Reshaping a minibinder against a plasmid maintenance system killer protein

A proline sat in a loop of the target, between an isoleucine and a lysine, offering its nonpolar ring in a site rich in charged side chains. The target was the plasmid maintenance system killer from Robiginitomaculaceae, and the binder was a helical minibinder of 64 residues. Every structure and binding effect described here was predicted by computer, and none was measured.

Target sequence: MKIESIKSKPLKLLILKDDDRLLPQAHRKKIRRIIRALMSMRTIQDFLDIPKGRPHRLKGARSNTYAITVYANWRITFVYHEDDHSIHILDFEDYH

Starting design: QSYKEDLINFFRFLPLNADEIIEELKSGSEESRRDGLKIARFYYKLFLKLLKQVEEEEERERSQ

Folding the sequences together gives this model.
């Protein structure tokens, strides 16, 4: 899947500059693995088949958004566009 | 985006993706080792899917 826009400044630095300084040190390797996995796969079903982090589609107002847990309440989220298999509004967020 | 680029990215990122499998398989925990095998099977299935799609794409281009 192609990453077309990034909301998260820490992820933007990681992806555009290969700079993980704004990411939590203990989880930098896991975050890199998830980003690389997204780039390695074609379809949203490939993402949903990831065996860890409970990949899923959000409900309600954010129903076009997909999420995977990194650690605790922190997750990577994105909007998926099926027509071109693209990722938009890629974010790293804390939720409760 | 072409399936060829997806397969190239699969191999470009393979060392980092494989590192998780290695860590899980080396664990003393049976649960962790089972997770490592699930992750390994996930990437194996993804590779086979991408390889098949690239081969079909190449065949279509030759059959013009």
């Amino acid at each position: 899947m192609k990453i077309e826009s990034i909301k998260s400044k820490p992820l933007k630095l990681l992806i555009l500059k290969d700079d993980d300084r704004l990411l939590p040190q203990a989880h930098r390797k896991k975050i890199r693995r998830i980003i690389r996995a997204l780039m390695s796969m074609r379809t949203i079903q490939d993402f949903l088949d990831i065996p860890k982090g409970r990949p899923h589609r959000l409900k309600g107002a954010r129903s076009n958004t997909y999420a995977i847990t990194v650690y605790a309440n922190w997750r990577i989220t994105f909007v998926y566009h099926e027509d071109d298999h693209s990722i938009h509004i890629l974010d790293f967020e804390d939720y409760h | 985006q072409s399936y060829k680029e997806d397969l190239i990215n699969f191999f470009r990122f393979l060392p980092l993706n494989a590192d998780e499998i290695i860590e899980e398989l080396k664990s003393g925990s049976e649960e962790s080792r089972r997770d490592g095998l699930k992750i390994a099977r996930f990437y194996y299935k993804l590779f086979l899917k991408l390889l098949k799609q690239v081969e079909e794409e190449e065949e279509r281009e030759r059959s013009q």

The binder's first helix ran along the target's Lys29, Arg33, Arg36 and Arg42, while its second lay over that proline, Pro51, and its neighbors. Each mutant was built on the best design so far and compared with it.

The first mutant had glutamate in place of Gln1, aspartate in place of Glu20 and tyrosine in place of Lys49. The old residues had contacted the target's Arg42, Arg33 and Asp46, respectively. It came out behind in the prediction. No reliable binding pose emerged, so the loss of the binder lysine's salt bridge was only a possible explanation.

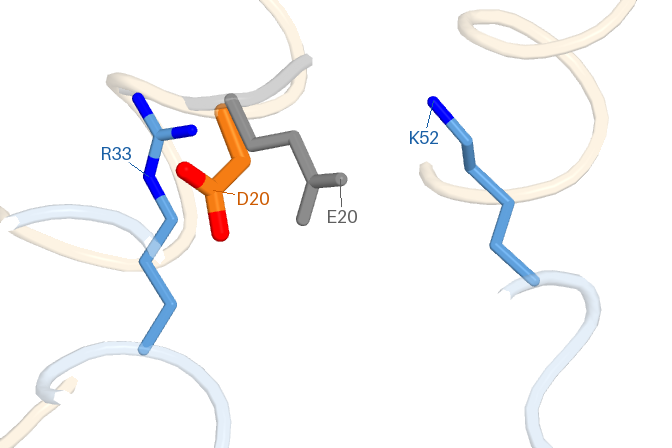
Aspartate (new, orange) in place of Glu20 (old, gray), overlaid on the earlier pose, with target Arg33 and Lys52 in blue. Throughout, dashed lines are the polar contacts of just the one model drawn; the text goes by what most predictions agree on, which may be fewer bonds.

Next came valine in place of Asp6, glutamine in place of Glu23 and lysine in place of Tyr43. The aspartate had formed a salt bridge with target Arg42, the glutamate had paired with target Lys29 and Arg33, and the tyrosine had grazed target Ala37. These changes were expected to hurt. The mutant could not be placed with confidence, perhaps because this basic surface needed acidic partners.

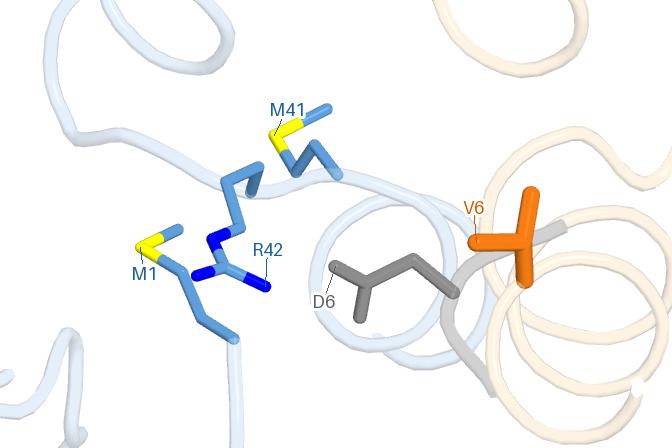
Valine in place of Asp6, overlaid on the earlier pose, with target Met1, Met41 and Arg42.

Asparagine in place of Asp19, arginine in place of Glu23 and proline in place of Glu24 altered residues that between them formed salt bridges with target Lys29, Arg33 and Lys52. The set was predicted to diminish binding. Its pose was uncertain, but arginine may have repelled the target's positive charges, and proline tends to disrupt helices.

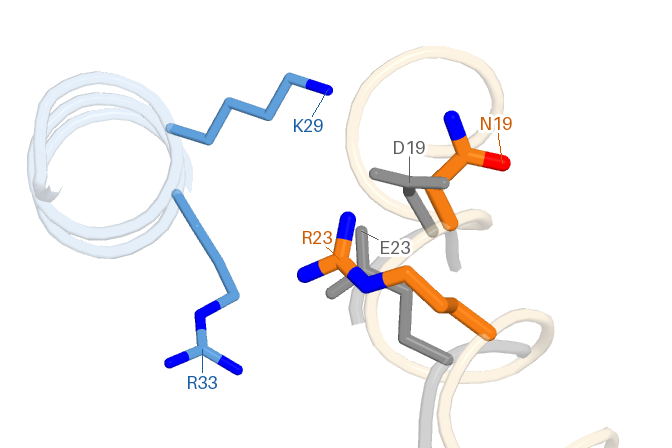
Arginine in place of Glu23 and asparagine in place of Asp19, with target Lys29 and Arg33.

The fourth mutant carried methionine in place of Leu16, which lay against target Arg32, Arg33 and Arg36, and leucine in place of Phe42, which covered target Met41, Asp46, Asp49, Ile50 and Pro51. The prediction put it behind the starting design. No dependable pose was found, though leucine may have covered that patch less well than a ring.

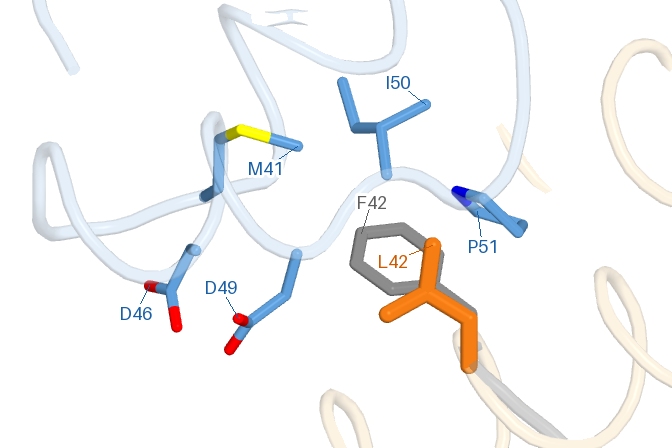
Leucine in place of Phe42, overlaid on the earlier pose, with target Met41, Asp46, Asp49, Ile50 and Pro51.

Threonine in place of Tyr3 came with tyrosine in place of Phe13 and aspartate in place of Glu24. On the target, the first position had touched Arg42, the second Arg36 and Met39, and the third Lys52. This mutant came out ahead in the prediction and became the best design so far. The new tyrosine and aspartate kept those partners, threonine only brushed its arginine, and binder Asn9 gained a hydrogen bond to the backbone of target Met39. A subtly better fit was plausible, but no single change could be credited.

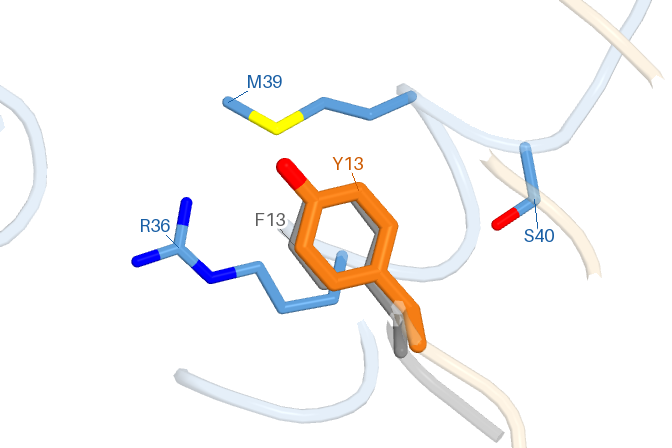
Tyrosine in place of Phe13, with target Arg36, Met39 and Ser40.

That design then received glutamate in place of Asp6, valine in place of Asp35 and asparagine in place of Phe42. The originals had met the target's Arg42, Lys52 and the patch around Pro51, respectively. Predicted binding diminished sharply. The pose was unresolved, but a small polar amide seemed a poor substitute for a ring lying on nonpolar side chains.

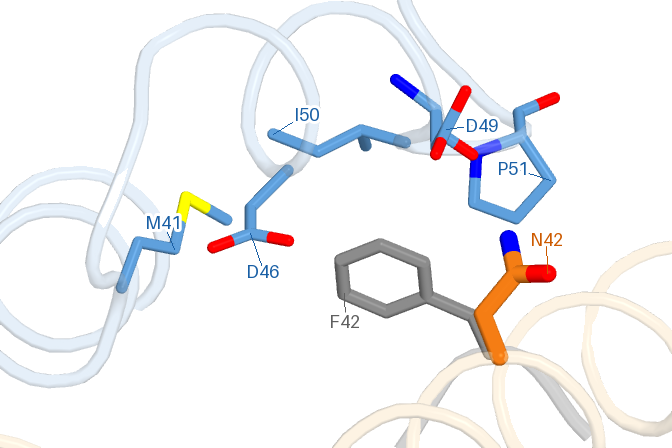
Asparagine in place of Phe42, overlaid on the earlier pose, with target Met41, Asp46, Asp49, Ile50 and Pro51.

The seventh mutant had tryptophan in place of Ile39, which rested on target Pro51 and Lys52, and arginine in place of Lys49, which paired with target Asp46. The pair was predicted to boost binding greatly, and both changes were carried forward. Tryptophan kept the old contacts and reached target Arg33, Ala37 and Ile50, while arginine bridged target Asp46 and Asp49. Binder Asn17 gained a hydrogen bond to target Ser40, although binder Asn9 lost its own bond. The broad indole spanning helix and loop, the wider charge pairing, or both may have been responsible.

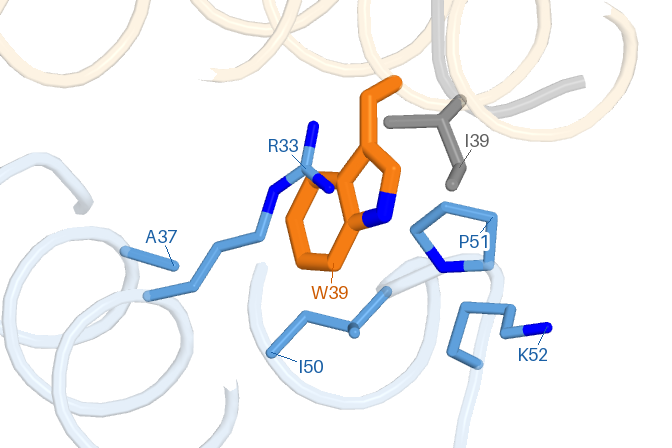
Tryptophan in place of Ile39, with target Arg33, Ala37, Ile50, Pro51 and Lys52.

Leucine in place of Phe11, which had no lasting target contact, was combined with alanine in place of Lys38 and tryptophan in place of Phe42, both positions touching target Pro51. The combination was expected to hurt. The new indole added target Ala37 and a hydrogen bond to the backbone of target Asp46, but binder Asn17, Tyr43 and Leu46 lost contacts. The larger ring may have displaced its neighbors.

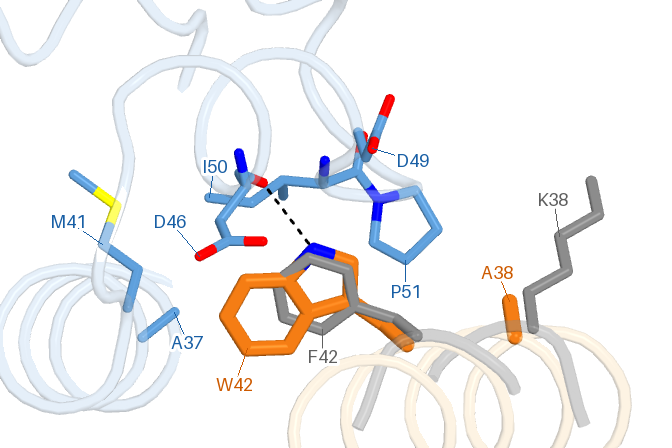
Tryptophan in place of Phe42 and alanine in place of Lys38, with target Ala37, Met41, Asp46, Asp49, Ile50 and Pro51.

Another mutant put alanine in place of Leu16, which leaned on target Arg36, and leucine in place of Ile21, which skimmed target Arg33. It fell behind in the prediction. Both positions kept their partners, so their own contacts explained little. Elsewhere, binder Asn17 lost its hydrogen bond and binder Trp39 and Tyr43 left target Ala37, suggesting a shifted fit.

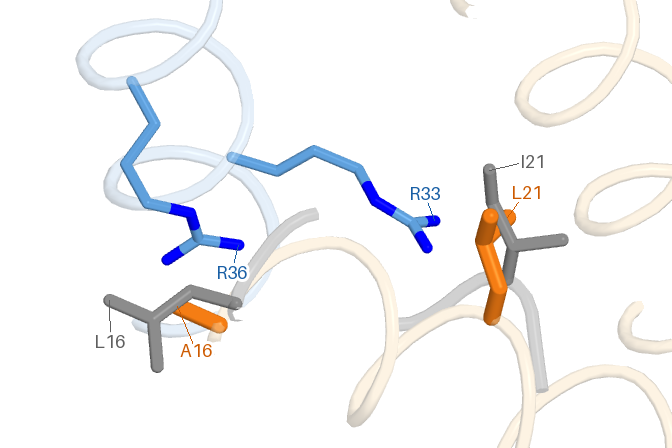
Alanine in place of Leu16 and leucine in place of Ile21, with target Arg33 and Arg36.

Histidine in place of Phe42, aspartate in place of Tyr43 and glutamine in place of Leu46 altered a cluster covering the target from Ala37 and Met41 across to Pro51. They were expected to hurt badly. Histidine bonded to the backbone of target Asp46, aspartate paired with target Arg33, and glutamine bonded to target Ser40. These polar contacts probably could not repay the lost nonpolar packing, since polar groups must shed water to enter an interface.

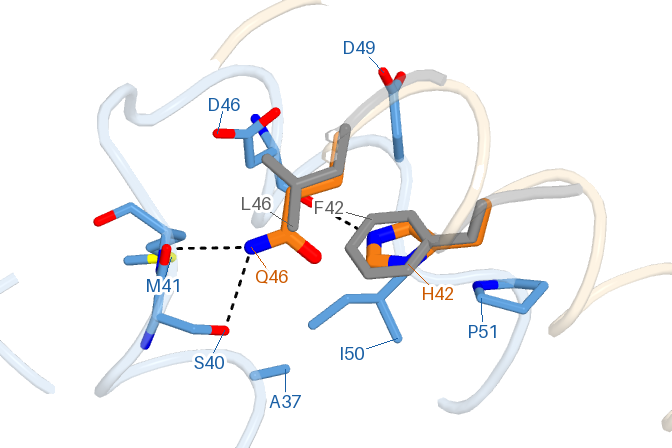
Histidine in place of Phe42 and glutamine in place of Leu46, with target Ala37, Ser40, Met41, Asp46, Asp49, Ile50 and Pro51.

The eleventh mutant had tyrosine in place of Thr3, alanine in place of Tyr13 and leucine in place of Tyr43. The threonine had grazed target Arg42, and the tyrosines had rested on target Met39 and Ala37. It came out far behind in the prediction. The restored tyrosine met target Arg42 and alanine touched target Arg36, but leucine found no steady partner. Removing two rings likely left the target's helix less well covered.

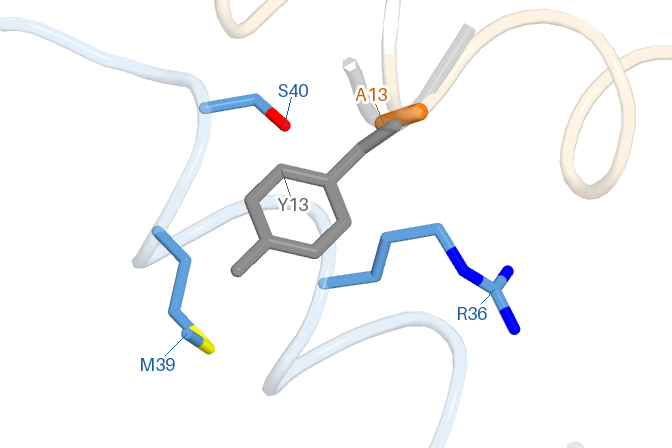
Alanine in place of Tyr13, with target Arg36, Met39 and Ser40.

Then came alanine in place of Asp6, asparagine in place of Glu20 and lysine in place of Ile21. The aspartate had paired with target Arg42 and the glutamate with target Lys29 and Arg36, while the isoleucine had brushed target Arg33. Binding was predicted to diminish greatly. Alanine still touched target Arg42 and the asparagine's backbone bonded to target Arg33, but the salt bridges were gone, pointing to a poorer charge match.

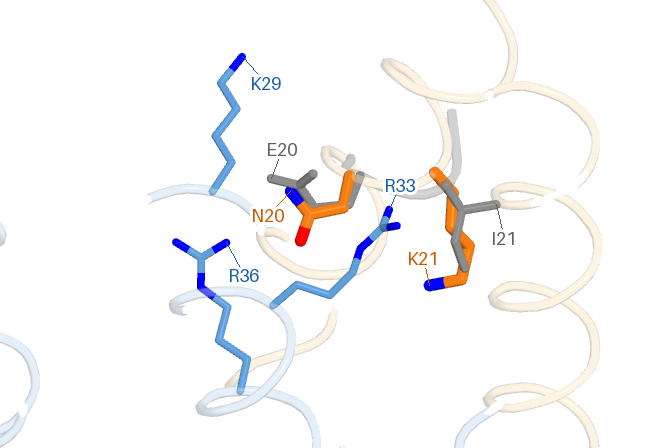
Asparagine in place of Glu20 and lysine in place of Ile21, with target Lys29, Arg33 and Arg36.

Valine in place of Tyr13 accompanied tryptophan in place of Phe42 and glycine in place of Gln53. The old residues had touched the target's Met39, the Pro51 patch and, faintly, Arg42. The prediction left this mutant far behind. Tryptophan made broad contacts, but valine hardly reached target Ser40 and glycine held nothing steadily. Lost packing on target Met39 may have mattered, and both valine and glycine are poor helix formers.

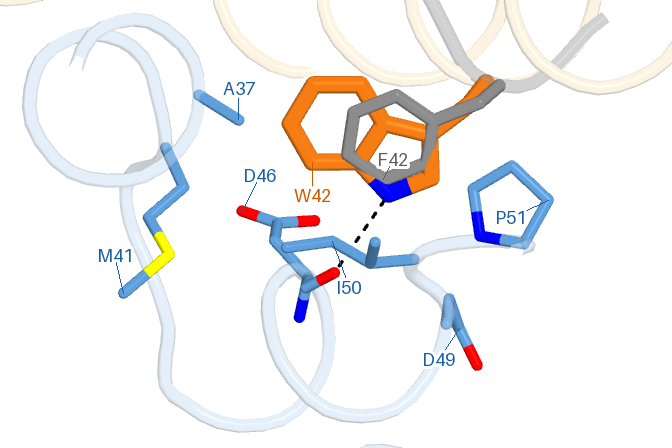
Tryptophan in place of Phe42, with target Ala37, Met41, Asp46, Asp49, Ile50 and Pro51.

The next mutant carried alanine in place of Phe10, tyrosine in place of Ile21 and valine in place of Leu50. The first two positions had skimmed target Ser40 and Arg33, and the third had pressed against target Arg42. The changes were expected to hurt severely. Alanine settled against target Ser40 and the others kept their contacts, which did not explain the drop. Indirect losses may have contributed, including binder Glu23's salt bridge to target Lys29.

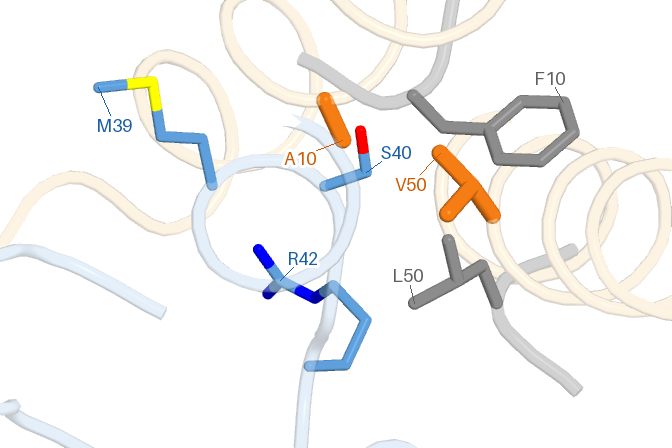
Valine in place of Leu50 and alanine in place of Phe10, with target Met39, Ser40 and Arg42.

Phenylalanine in place of Leu16, arginine in place of Asn17 and tyrosine in place of Lys38 changed the partners of target Arg36, Ser40 and Pro51. Predicted binding fell steeply. Each newcomer kept its partner, yet binder Trp39 lost target Lys52 and binder Leu50 lost target Arg42. The added bulk may have pushed other parts of the interface apart.

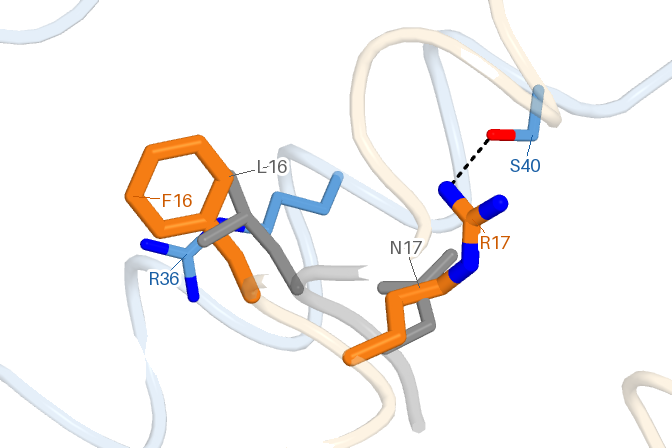
Arginine in place of Asn17 and phenylalanine in place of Leu16, with target Arg36 and Ser40.

The sixteenth mutant had phenylalanine in place of Asn9, which grazed target Met39, and glutamine in place of Leu46, which lay on target Ser40, Met41 and Asp46. It trailed by a wide margin in the prediction. The ring gained packing on target Met39 and Ser40, but glutamine made only glancing contact, and binder Arg49 lost its bridge to target Asp49. Packing at the edge apparently did not make up for the central leucine.

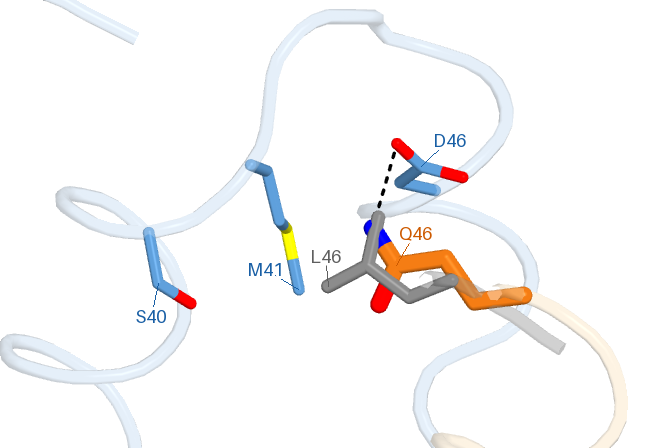
Glutamine in place of Leu46, with target Ser40, Met41 and Asp46.

Aspartate in place of Asn9 and valine in place of Ile21, positions lightly touching target Met39 and Arg33, came with tyrosine in place of Phe42 over the target's Pro51 patch. This set was expected to hurt. The first two stayed marginal, while tyrosine bonded to the backbone of target Asp46 but left target Met41. Accommodating the hydroxyl may have moved the ring.

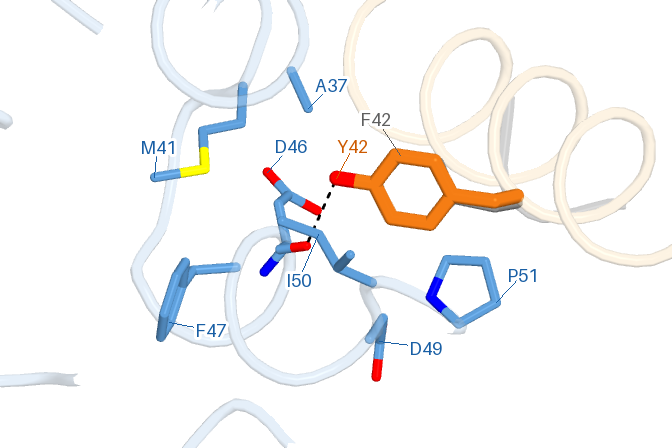
Tyrosine in place of Phe42, with target Ala37, Met41, Asp46, Phe47, Asp49, Ile50 and Pro51.

Another mutant combined tyrosine in place of Asp6, tryptophan in place of Leu16 and asparagine in place of Phe42, whose target partners had been Arg42, Arg36 and the Pro51 patch. It was predicted to diminish binding greatly. Tyrosine spread over target Met1, Ser40, Met41 and Arg42 without a salt bridge, and tryptophan stayed on target Arg36. Asparagine bonded to the backbone of target Asp49 but gave up target Met41 and Ile50. The lost charge pair and nonpolar cover probably outweighed the gains.

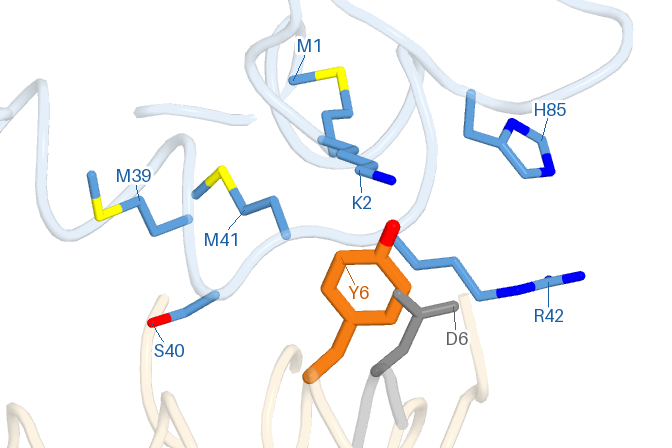
Tyrosine in place of Asp6, with target Met1, Lys2, Met39, Ser40, Met41, Arg42 and His85.

The best design overall was the seventh mutant, which came out far ahead of the start in the prediction and had a confidently modelled interface. It differed from the start by Thr3, Tyr13, Asp24, Trp39 and Arg49.

Final design: QSTKEDLINFFRYLPLNADEIIEDLKSGSEESRRDGLKWARFYYKLFLRLLKQVEEEEERERSQ

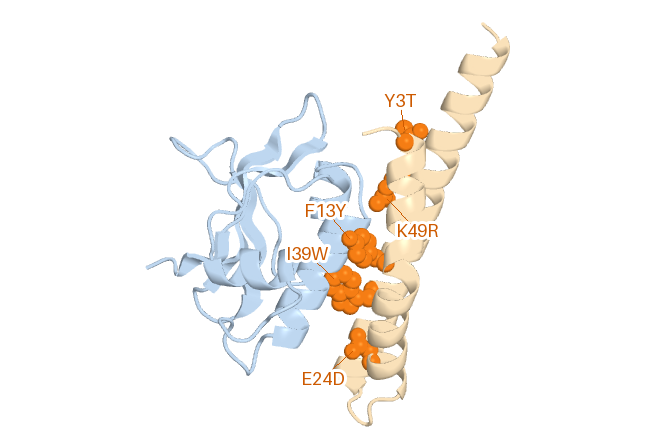
The final complex, with the target pale blue, the binder pale orange and the side chains that differ from the start as orange spheres.

The predictions favored a nonpolar center on the binder's second helix: Trp39 reaching from target Ala37 to Pro51, Phe42 over target Met41, Ile50 and Pro51, and Leu46 against target Met41. Around it they favored complementary charges, with binder Asp6, Glu20, Glu23, Asp24 and Asp35 facing the target's lysines and arginines, and binder Arg49 facing target Asp46 and Asp49. On the binder's first helix, the preferred design had Tyr13 on target Met39, Leu16 on target Arg36 and Asn17 bonded to target Ser40.

Because changes always came in groups, these preferences were inferences. Still, every mutant that replaced binder Phe42 fell behind, even with another aromatic ring. The predictions also disfavored mutants that removed the binder's paired acids, shrank its Tyr13 or made its Leu46 polar, even when they gained contacts elsewhere.